# Antibody Fv variants against a dihydroneopterin aldolase/epimerase domain-containing protein from Oxalobacteraceae

Target sequence: MDTRVISWTIEVADINTQLRVGIWDHEREFQPIRINLSLRAIAPAFPDTIEDCLNYQPICRWITEEWPKQPHTPLLETKMRELMTFVFNFDARVEWVDLAISKPTAISEAYGVGIRMALSRADFEVAFRQSVVAPSVVRHLNNAVLSL

Starting Fv, with heavy (HC) and light (LC) chains each numbered sequentially: VH: QVQLQQSDAELVKPGASVKISCKASGYLSTYSNTHWVKQKPEQGLEWIGYILPLIGKTKYNEKFKGKATLTADKSSSTAYMQLNSLTSEDSAVYFCKMSLVDYWGQGTTLTVSS VL: DIVMTQSQKFMSTSLGNRVSVTCKASQNVRTRLAWFQQKPGQSPKTLIYSATNRFSGVPDRFTGSGSGTDFTLTINNVQSEDLAEYFCQQSFSYPLTFGGGTKLEIK

Structure prediction before any mutation:
Amino acid sequence: MDTRVISWTIEVADINTQLRVGIWDHEREFQPIRINLSLRAIAPAFPDTIEDCLNYQPICRWITEEWPKQPHTPLLETKMRELMTFVFNFDARVEWVDLAISKPTAISEAYGVGIRMALSRADFEVAFRQSVVAPSVVRHLNNAVLSL
Amino acid sequence: QVQLQQSDAELVKPGASVKISCKASGYLSTYSNTHWVKQKPEQGLEWIGYILPLIGKTKYNEKFKGKATLTADKSSSTAYMQLNSLTSEDSAVYFCKMSLVDYWGQGTTLTVSS
Amino acid sequence: DIVMTQSQKFMSTSLGNRVSVTCKASQNVRTRLAWFQQKPGQSPKTLIYSATNRFSGVPDRFTGSGSGTDFTLTINNVQSEDLAEYFCQQSFSYPLTFGGGTKLEIK
């Protein structure tokens, strides 16, 4: 008898890390980066074991301990691509990811500057298999402004 | 852009072990799973498992647990599959495949012969 | 395990014709289905991903359709280079599974 499956939402709010990212010379050094991650994964409606559930701890540990070791990149969009790729390839049960990456200290006149992207698995595969990325979206952390 | 290069064909005796390599190159290759697939002429394609090199996460088809061991070396962008206790049933072509860009390696032919 | 069934092991056709290769999943896989082409002596190549999307460089005479349990790869205007075996694969649930393959012969 097949167990019914549904999508569970996992929320990981305000992960703090440090990355070398940006076009300015001082951004070749580490800067604070804030991550907000929401994902949906297929799981049984009534899981019986830990293996039935997606374990998000390795994702969080990688974001804080290993991702900072990656080389500098000029664009936040490159970091977005790296993390989206990692999360979707972490487990085939991941169906959808909403990911925000911000530089809380990059612009003194703002509370933070960053980008946000949400992708279904189908859209992720189109965007990355065809080397096409959805247009960049810029958001401010308070009263976000979408620009493009 | 992304290329997968597998190790050369192997001729081995029953009971031996073999380790097949798959070297990936190109941007984002380390962020993708490396899948392994077995092909026998009359049995089609069978998924063996994958490894995510960034964190060493593996997933195996239950049919291949104990037969196959997947490992990776992040620094060289190389994934490995070790096959143990070889029998004639293990004779096949083995492919690696990168899930992100969906490229296949050229295949490694394994022949187990007495 | 999700069983992927390609009921026709062999198909024969003539140049210029239209052929349809079918694939049935034993349970709902939504659109998490790919089609591969394997020519004799070669590695598989991806034709279709996510049930309907052509992979880069695949001619537009190849189209994928279906969702859920019933999927079709259609080859319009069959060319001599389309002599190959065609496989479906689901990526909805572990273990990932392939169809048994359909060999296309061209008269």

All structures and binding outcomes here were computed, not measured.

## HC L100I

This variant was far less likely to bind than the starting template, by the model. HC L100, in CDR-H3, had rested against F124 on a target helix. With isoleucine there, no reliable complex emerged. The two residues are equally large and similarly hydrophobic, but isoleucine branches at the beta carbon, so bulk beside the backbone may have been the problem.

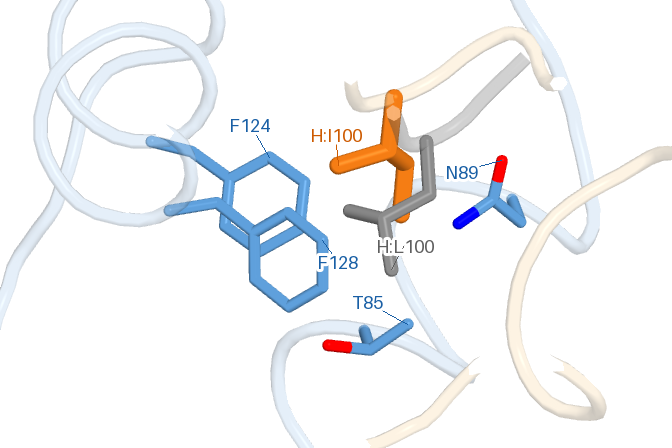
HC L100I near target T85, N89, F124 and F128, with the old side chain in gray, the new one in orange and target residues in blue. Dashes in these pictures mark polar contacts in a single prediction; the text goes by what most predictions agree on, which may be fewer bonds.

## HC L100V

Valine at the same position was predicted to diminish binding severely, and again the Fv found no convincing placement. Valine shares isoleucine's beta branch and is shorter still. Together, the two results suggested that contact with target F124 needed a side chain that carried its bulk farther out.

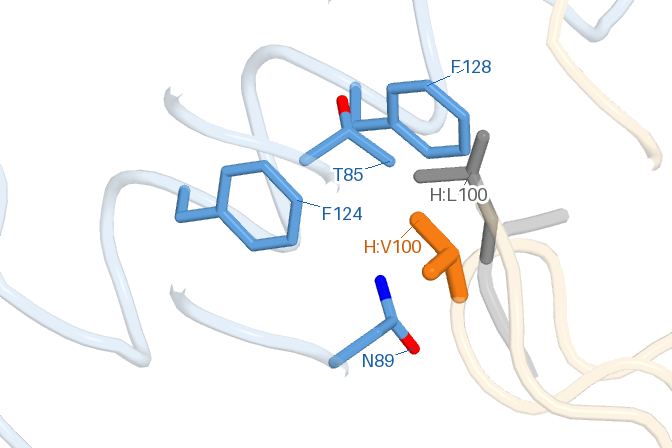
HC L100V beside target T85, N89, F124 and F128.

## HC K57A

By the model, HC K57A made binding much less likely. This CDR-H2 lysine had lain against target F90 and formed a salt bridge with target D91. Alanine offers neither a long aliphatic stem nor a charge, and the complex could no longer be modelled with confidence. The variant could not show which feature mattered more.

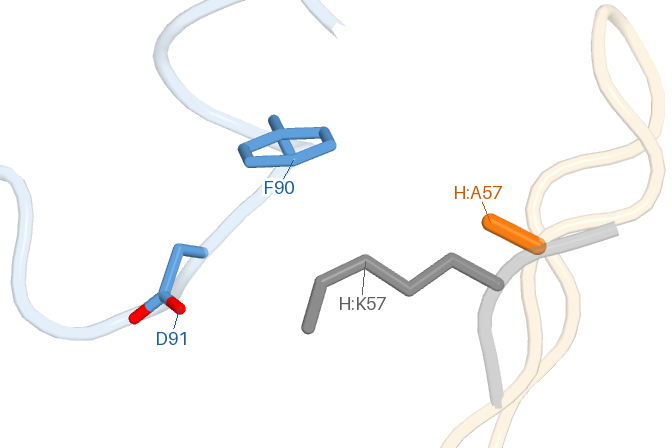
HC K57A with target F90 and D91.

## LC N53A

Predicted binding was essentially unchanged by LC N53A. The asparagine, in CDR-L2, had only grazed target V126, and alanine made no consistent contact, so there was probably little to lose. The starting design remained the template.

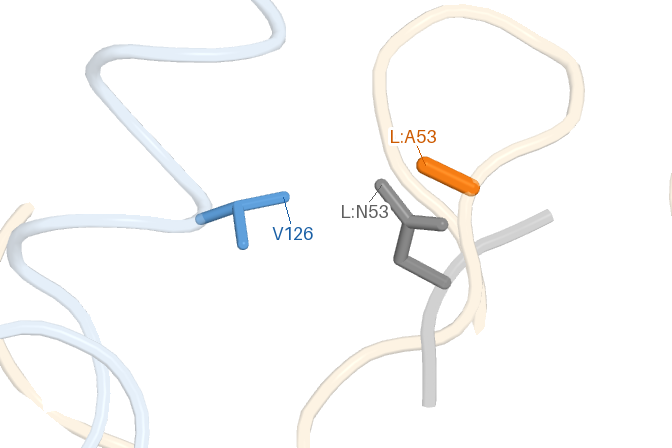
LC N53A next to target V126.

## LC F55A

LC F55A was predicted to boost binding, and it became the template. The CDR-L2 phenylalanine had leaned on R129 in a target loop, whereas alanine had no lasting contact.

The gains came in CDR-H1. HC Y27 formed a hydrogen bond to target E82, and HC L28 and S32 reached target V132, although HC Y31 lost its hydrogen bond to target Q70. Removing the ring may have let the Fv settle more favorably, but the local contacts alone did not explain the improvement.

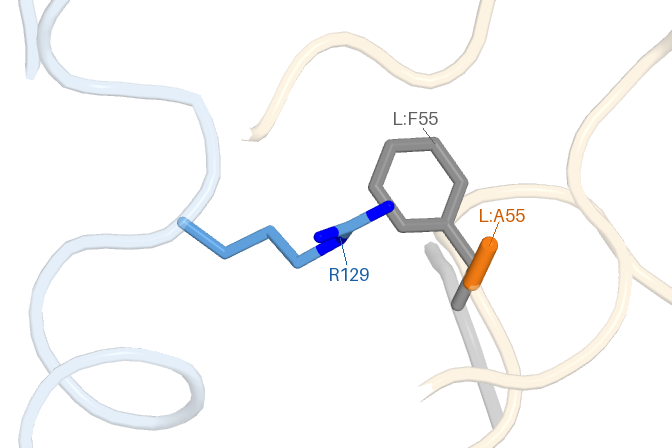
LC F55A and target R129.

## HC I55Y

A large drop in predicted binding followed HC I55Y. The CDR-H2 isoleucine had nestled against W62, F86 and F90, an aromatic patch on the target's helices. The tyrosine variant gave no dependable pose. A longer, rigid ring with a polar tip plausibly could not fit where the compact aliphatic side chain had sat.

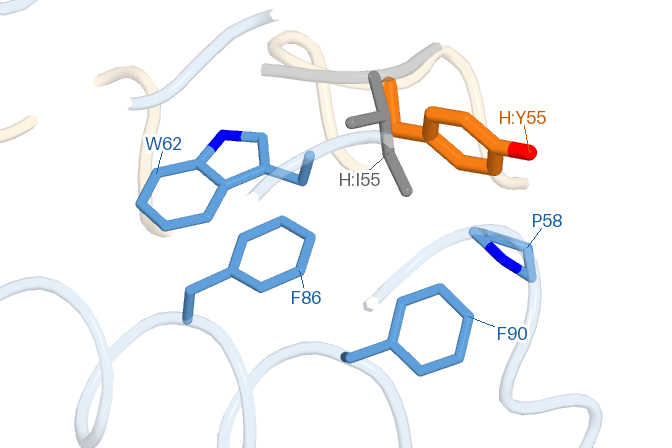
HC I55Y among target P58, W62, F86 and F90.

## HC L54V

With valine at HC 54, the Fv was less likely to bind, by the model. It still touched target W62 and F86, as leucine had, while HC S32 lost contact with target V132. The shorter side chain probably covered the same aromatic patch less fully, so keeping the same partners did not guarantee an equally good fit.

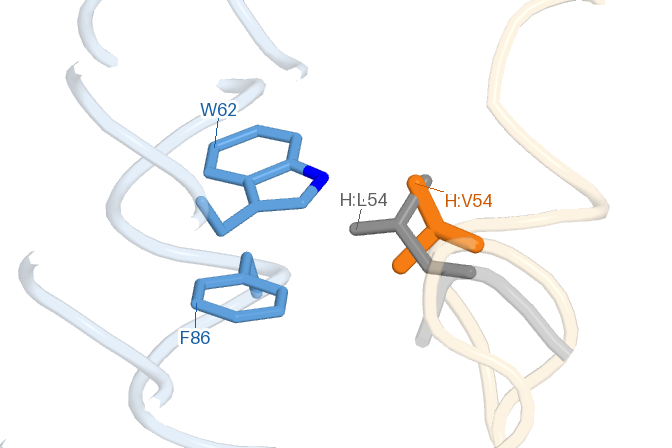
HC L54V against target W62 and F86.

## HC S32N + LC R30Y

This pair left predicted binding about where it was, and the template stayed. In CDR-H1, HC N32 traded serine's contact with target V132 for a hydrogen bond to target N89. In CDR-L1, LC Y30 gave up arginine's salt bridge with target E95 and found no stable partner.

The pose also shifted, separating HC Y27 from target T78 and E82, and HC L28 from target V132. Gains and losses may have cancelled, but the two replacements could not be judged separately.

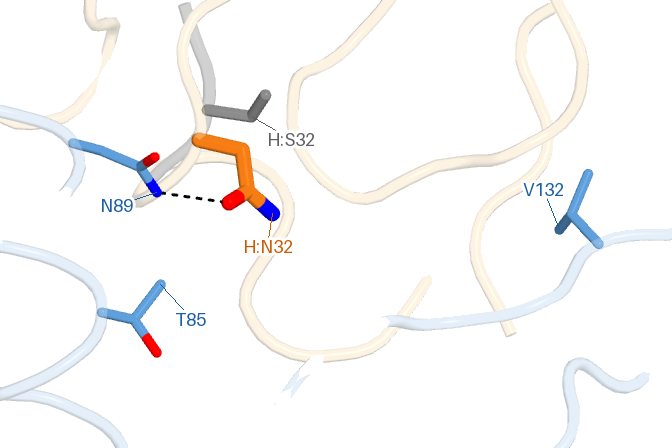
HC S32N with target T85, N89 and V132.

## HC S29D

HC S29D was predicted to diminish binding. The CDR-H1 serine had shared a backbone-to-backbone hydrogen bond with target V132, while aspartate merely brushed target Q130. HC Y27 lost target T78, and HC L28 lost target E82 and V132, suggesting that the larger, charged residue had unseated the loop.

HC Y50 gained a hydrogen bond to the backbone of target F90, and HC K57 regained its salt bridge with target D91, which the template lacked. These were evidently not enough.

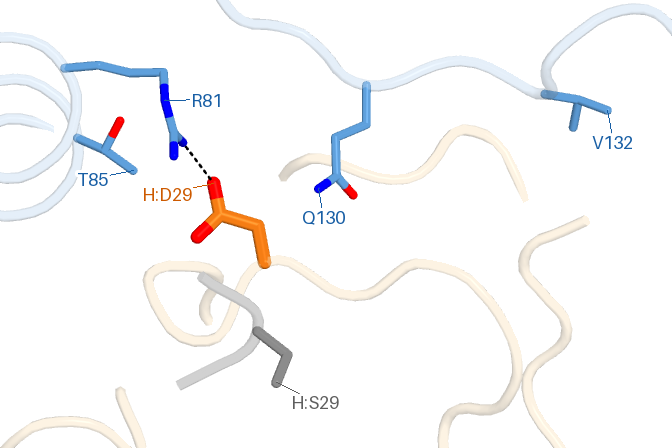
HC S29D near target R81, T85, Q130 and V132.

## HC Y31F + HC L52F

The two phenylalanines together made binding less likely, by the model. HC F31 kept tyrosine's backbone hydrogen bond to target N89 and its contacts with target W62, E82 and T85, but touched Q70 instead of F86. HC F52, in CDR-H2, added target F90 to leucine's partners, F86 and N89.

The HC K57 salt bridge returned, but HC L28 lost target E82, HC S32 lost target V132, and HC D102 lost a hydrogen bond to target Q130. Either the missing hydroxyl or the added bulk could have been responsible.

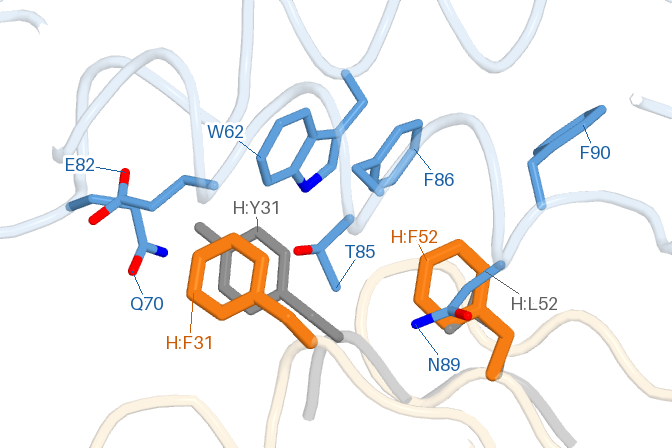
HC Y31F + HC L52F with target W62, Q70, E82, T85, F86, N89 and F90.

## HC L28Q

Glutamine at HC 28 was predicted to diminish binding. Leucine had lain across target R81, E82 and V132, probably using the nonpolar stems of the two charged residues. Glutamine held none of these contacts. HC Y27 also let go of target T78 and E82, and HC Y31 of target F86.

HC L52 reached target F90 and the HC K57 salt bridge reappeared, but CDR-H1 seemed to have lost a hydrophobic anchor.

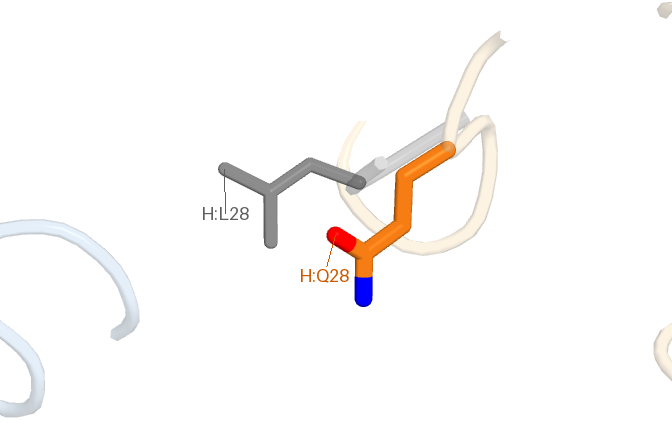
HC L28Q, with the old binder laid onto the new pose and no target residue near enough to draw.

## HC L100F

The HC L100F variant was more likely to bind, by the model, and took over as the template. Leucine had been touching target F124 and E125. Phenylalanine kept both and extended to target N89, bridging two helical segments. HC N33 gained a backbone hydrogen bond to that same asparagine, while HC S32 lost target V132.

Like leucine, and unlike isoleucine or valine, phenylalanine branches beyond the beta carbon. All four residues thus fitted the idea of a site with room for bulk away from the backbone.

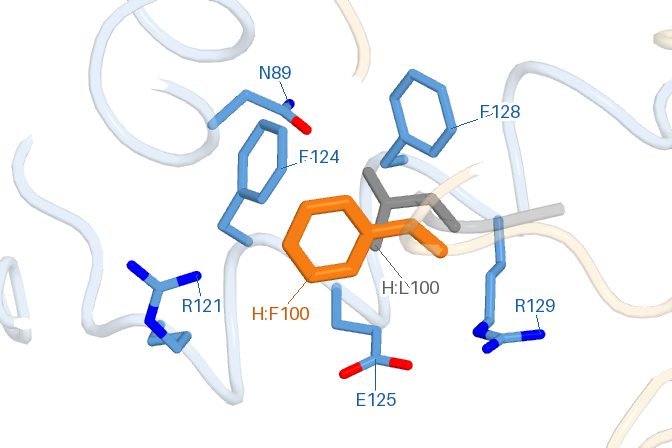
HC L100F among target N89, R121, F124, E125, F128 and R129.

## HC S32N + LC F92L

Combining these replacements was predicted to boost binding, and both entered the template. HC S32 had only skimmed target T85 and N89, whereas asparagine sat against N89 and hydrogen-bonded to it, a natural pairing of two amides. In CDR-L3, LC F92 had rested on I42 in a target strand, while leucine made only faint contact with target I42 and E95.

The new hydrogen bond was a plausible source of the gain. However, HC S32N was never tested alone, and it had brought no net benefit alongside LC R30Y on an earlier template.

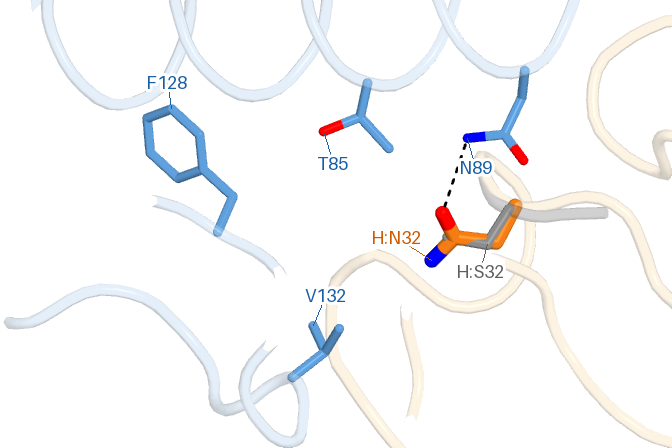
HC S32N beside target T85, N89, F128 and V132.

## LC L92M

The model rated LC L92M about as likely to bind as the template, so leucine stayed. The flexible methionine restored firmer contact with target I42. Meanwhile, HC F100 lost target F88, LC R30 lost target I42, and LC Y49 lost target V126, which may have offset the local gain.

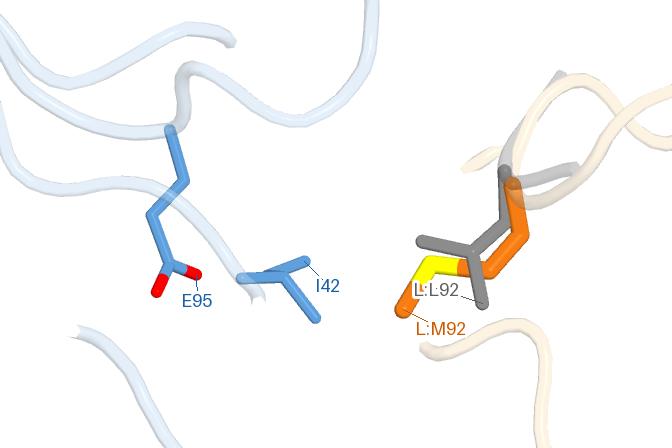
LC L92M with target I42 and E95.

## The best design and what the target favored

The best design carried HC S32N + HC L100F + LC F55A + LC F92L. Its interface was modelled with confidence, and it was predicted to be far more likely to bind than the starting Fv.

Final sequence: VH: QVQLQQSDAELVKPGASVKISCKASGYLSTYNNTHWVKQKPEQGLEWIGYILPLIGKTKYNEKFKGKATLTADKSSSTAYMQLNSLTSEDSAVYFCKMSFVDYWGQGTTLTVSS VL: DIVMTQSQKFMSTSLGNRVSVTCKASQNVRTRLAWFQQKPGQSPKTLIYSATNRASGVPDRFTGSGSGTDFTLTINNVQSEDLAEYFCQQSLSYPLTFGGGTKLEIK

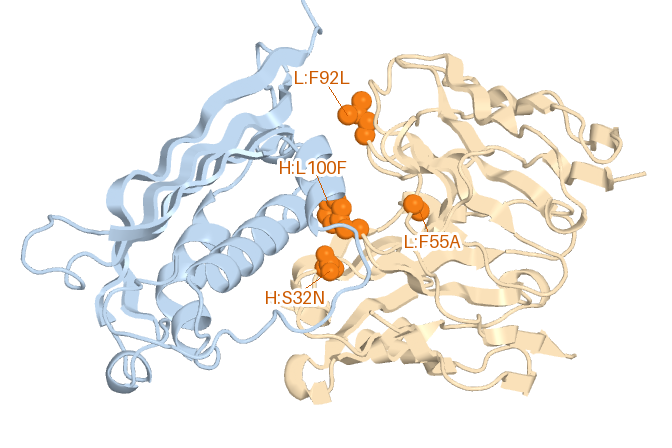
The whole final complex, with the target in pale blue, the binder in pale orange and side chains that differ from the start as orange spheres.

The predictions favored a heavy chain fitted closely to the target's helices. The aromatic patch of target W62, F86 and F90 was covered by aliphatic HC L52, L54 and I55, flanked by HC Y31 and the long HC K57. That lysine's salt bridge with target D91 was absent from the final complex, so its contact with F90 may have mattered more.

Target N89 drew hydrogen bonds from HC N32, HC N33 and the HC Y31 backbone. Beside it, target F88, F124 and E125 suited an aromatic ring at HC 100. Near target R81 and E82, the model preferred a hydrophobic HC L28 and a small, neutral HC S29, with HC Y27 hydrogen-bonding to E82.

Around this core, HC D102 paired with target R129, LC R32 paired with target E95, and LC Y49 and S50 engaged target E125. The light-chain positions tested were more forgiving, and alanine was preferred to phenylalanine at LC 55.

The predictions argued against beta-branched residues at HC 100, tyrosine at HC 55, shortening HC L54 or K57, glutamine at HC 28, aspartate at HC 29, and paired phenylalanines at HC 31 and 52.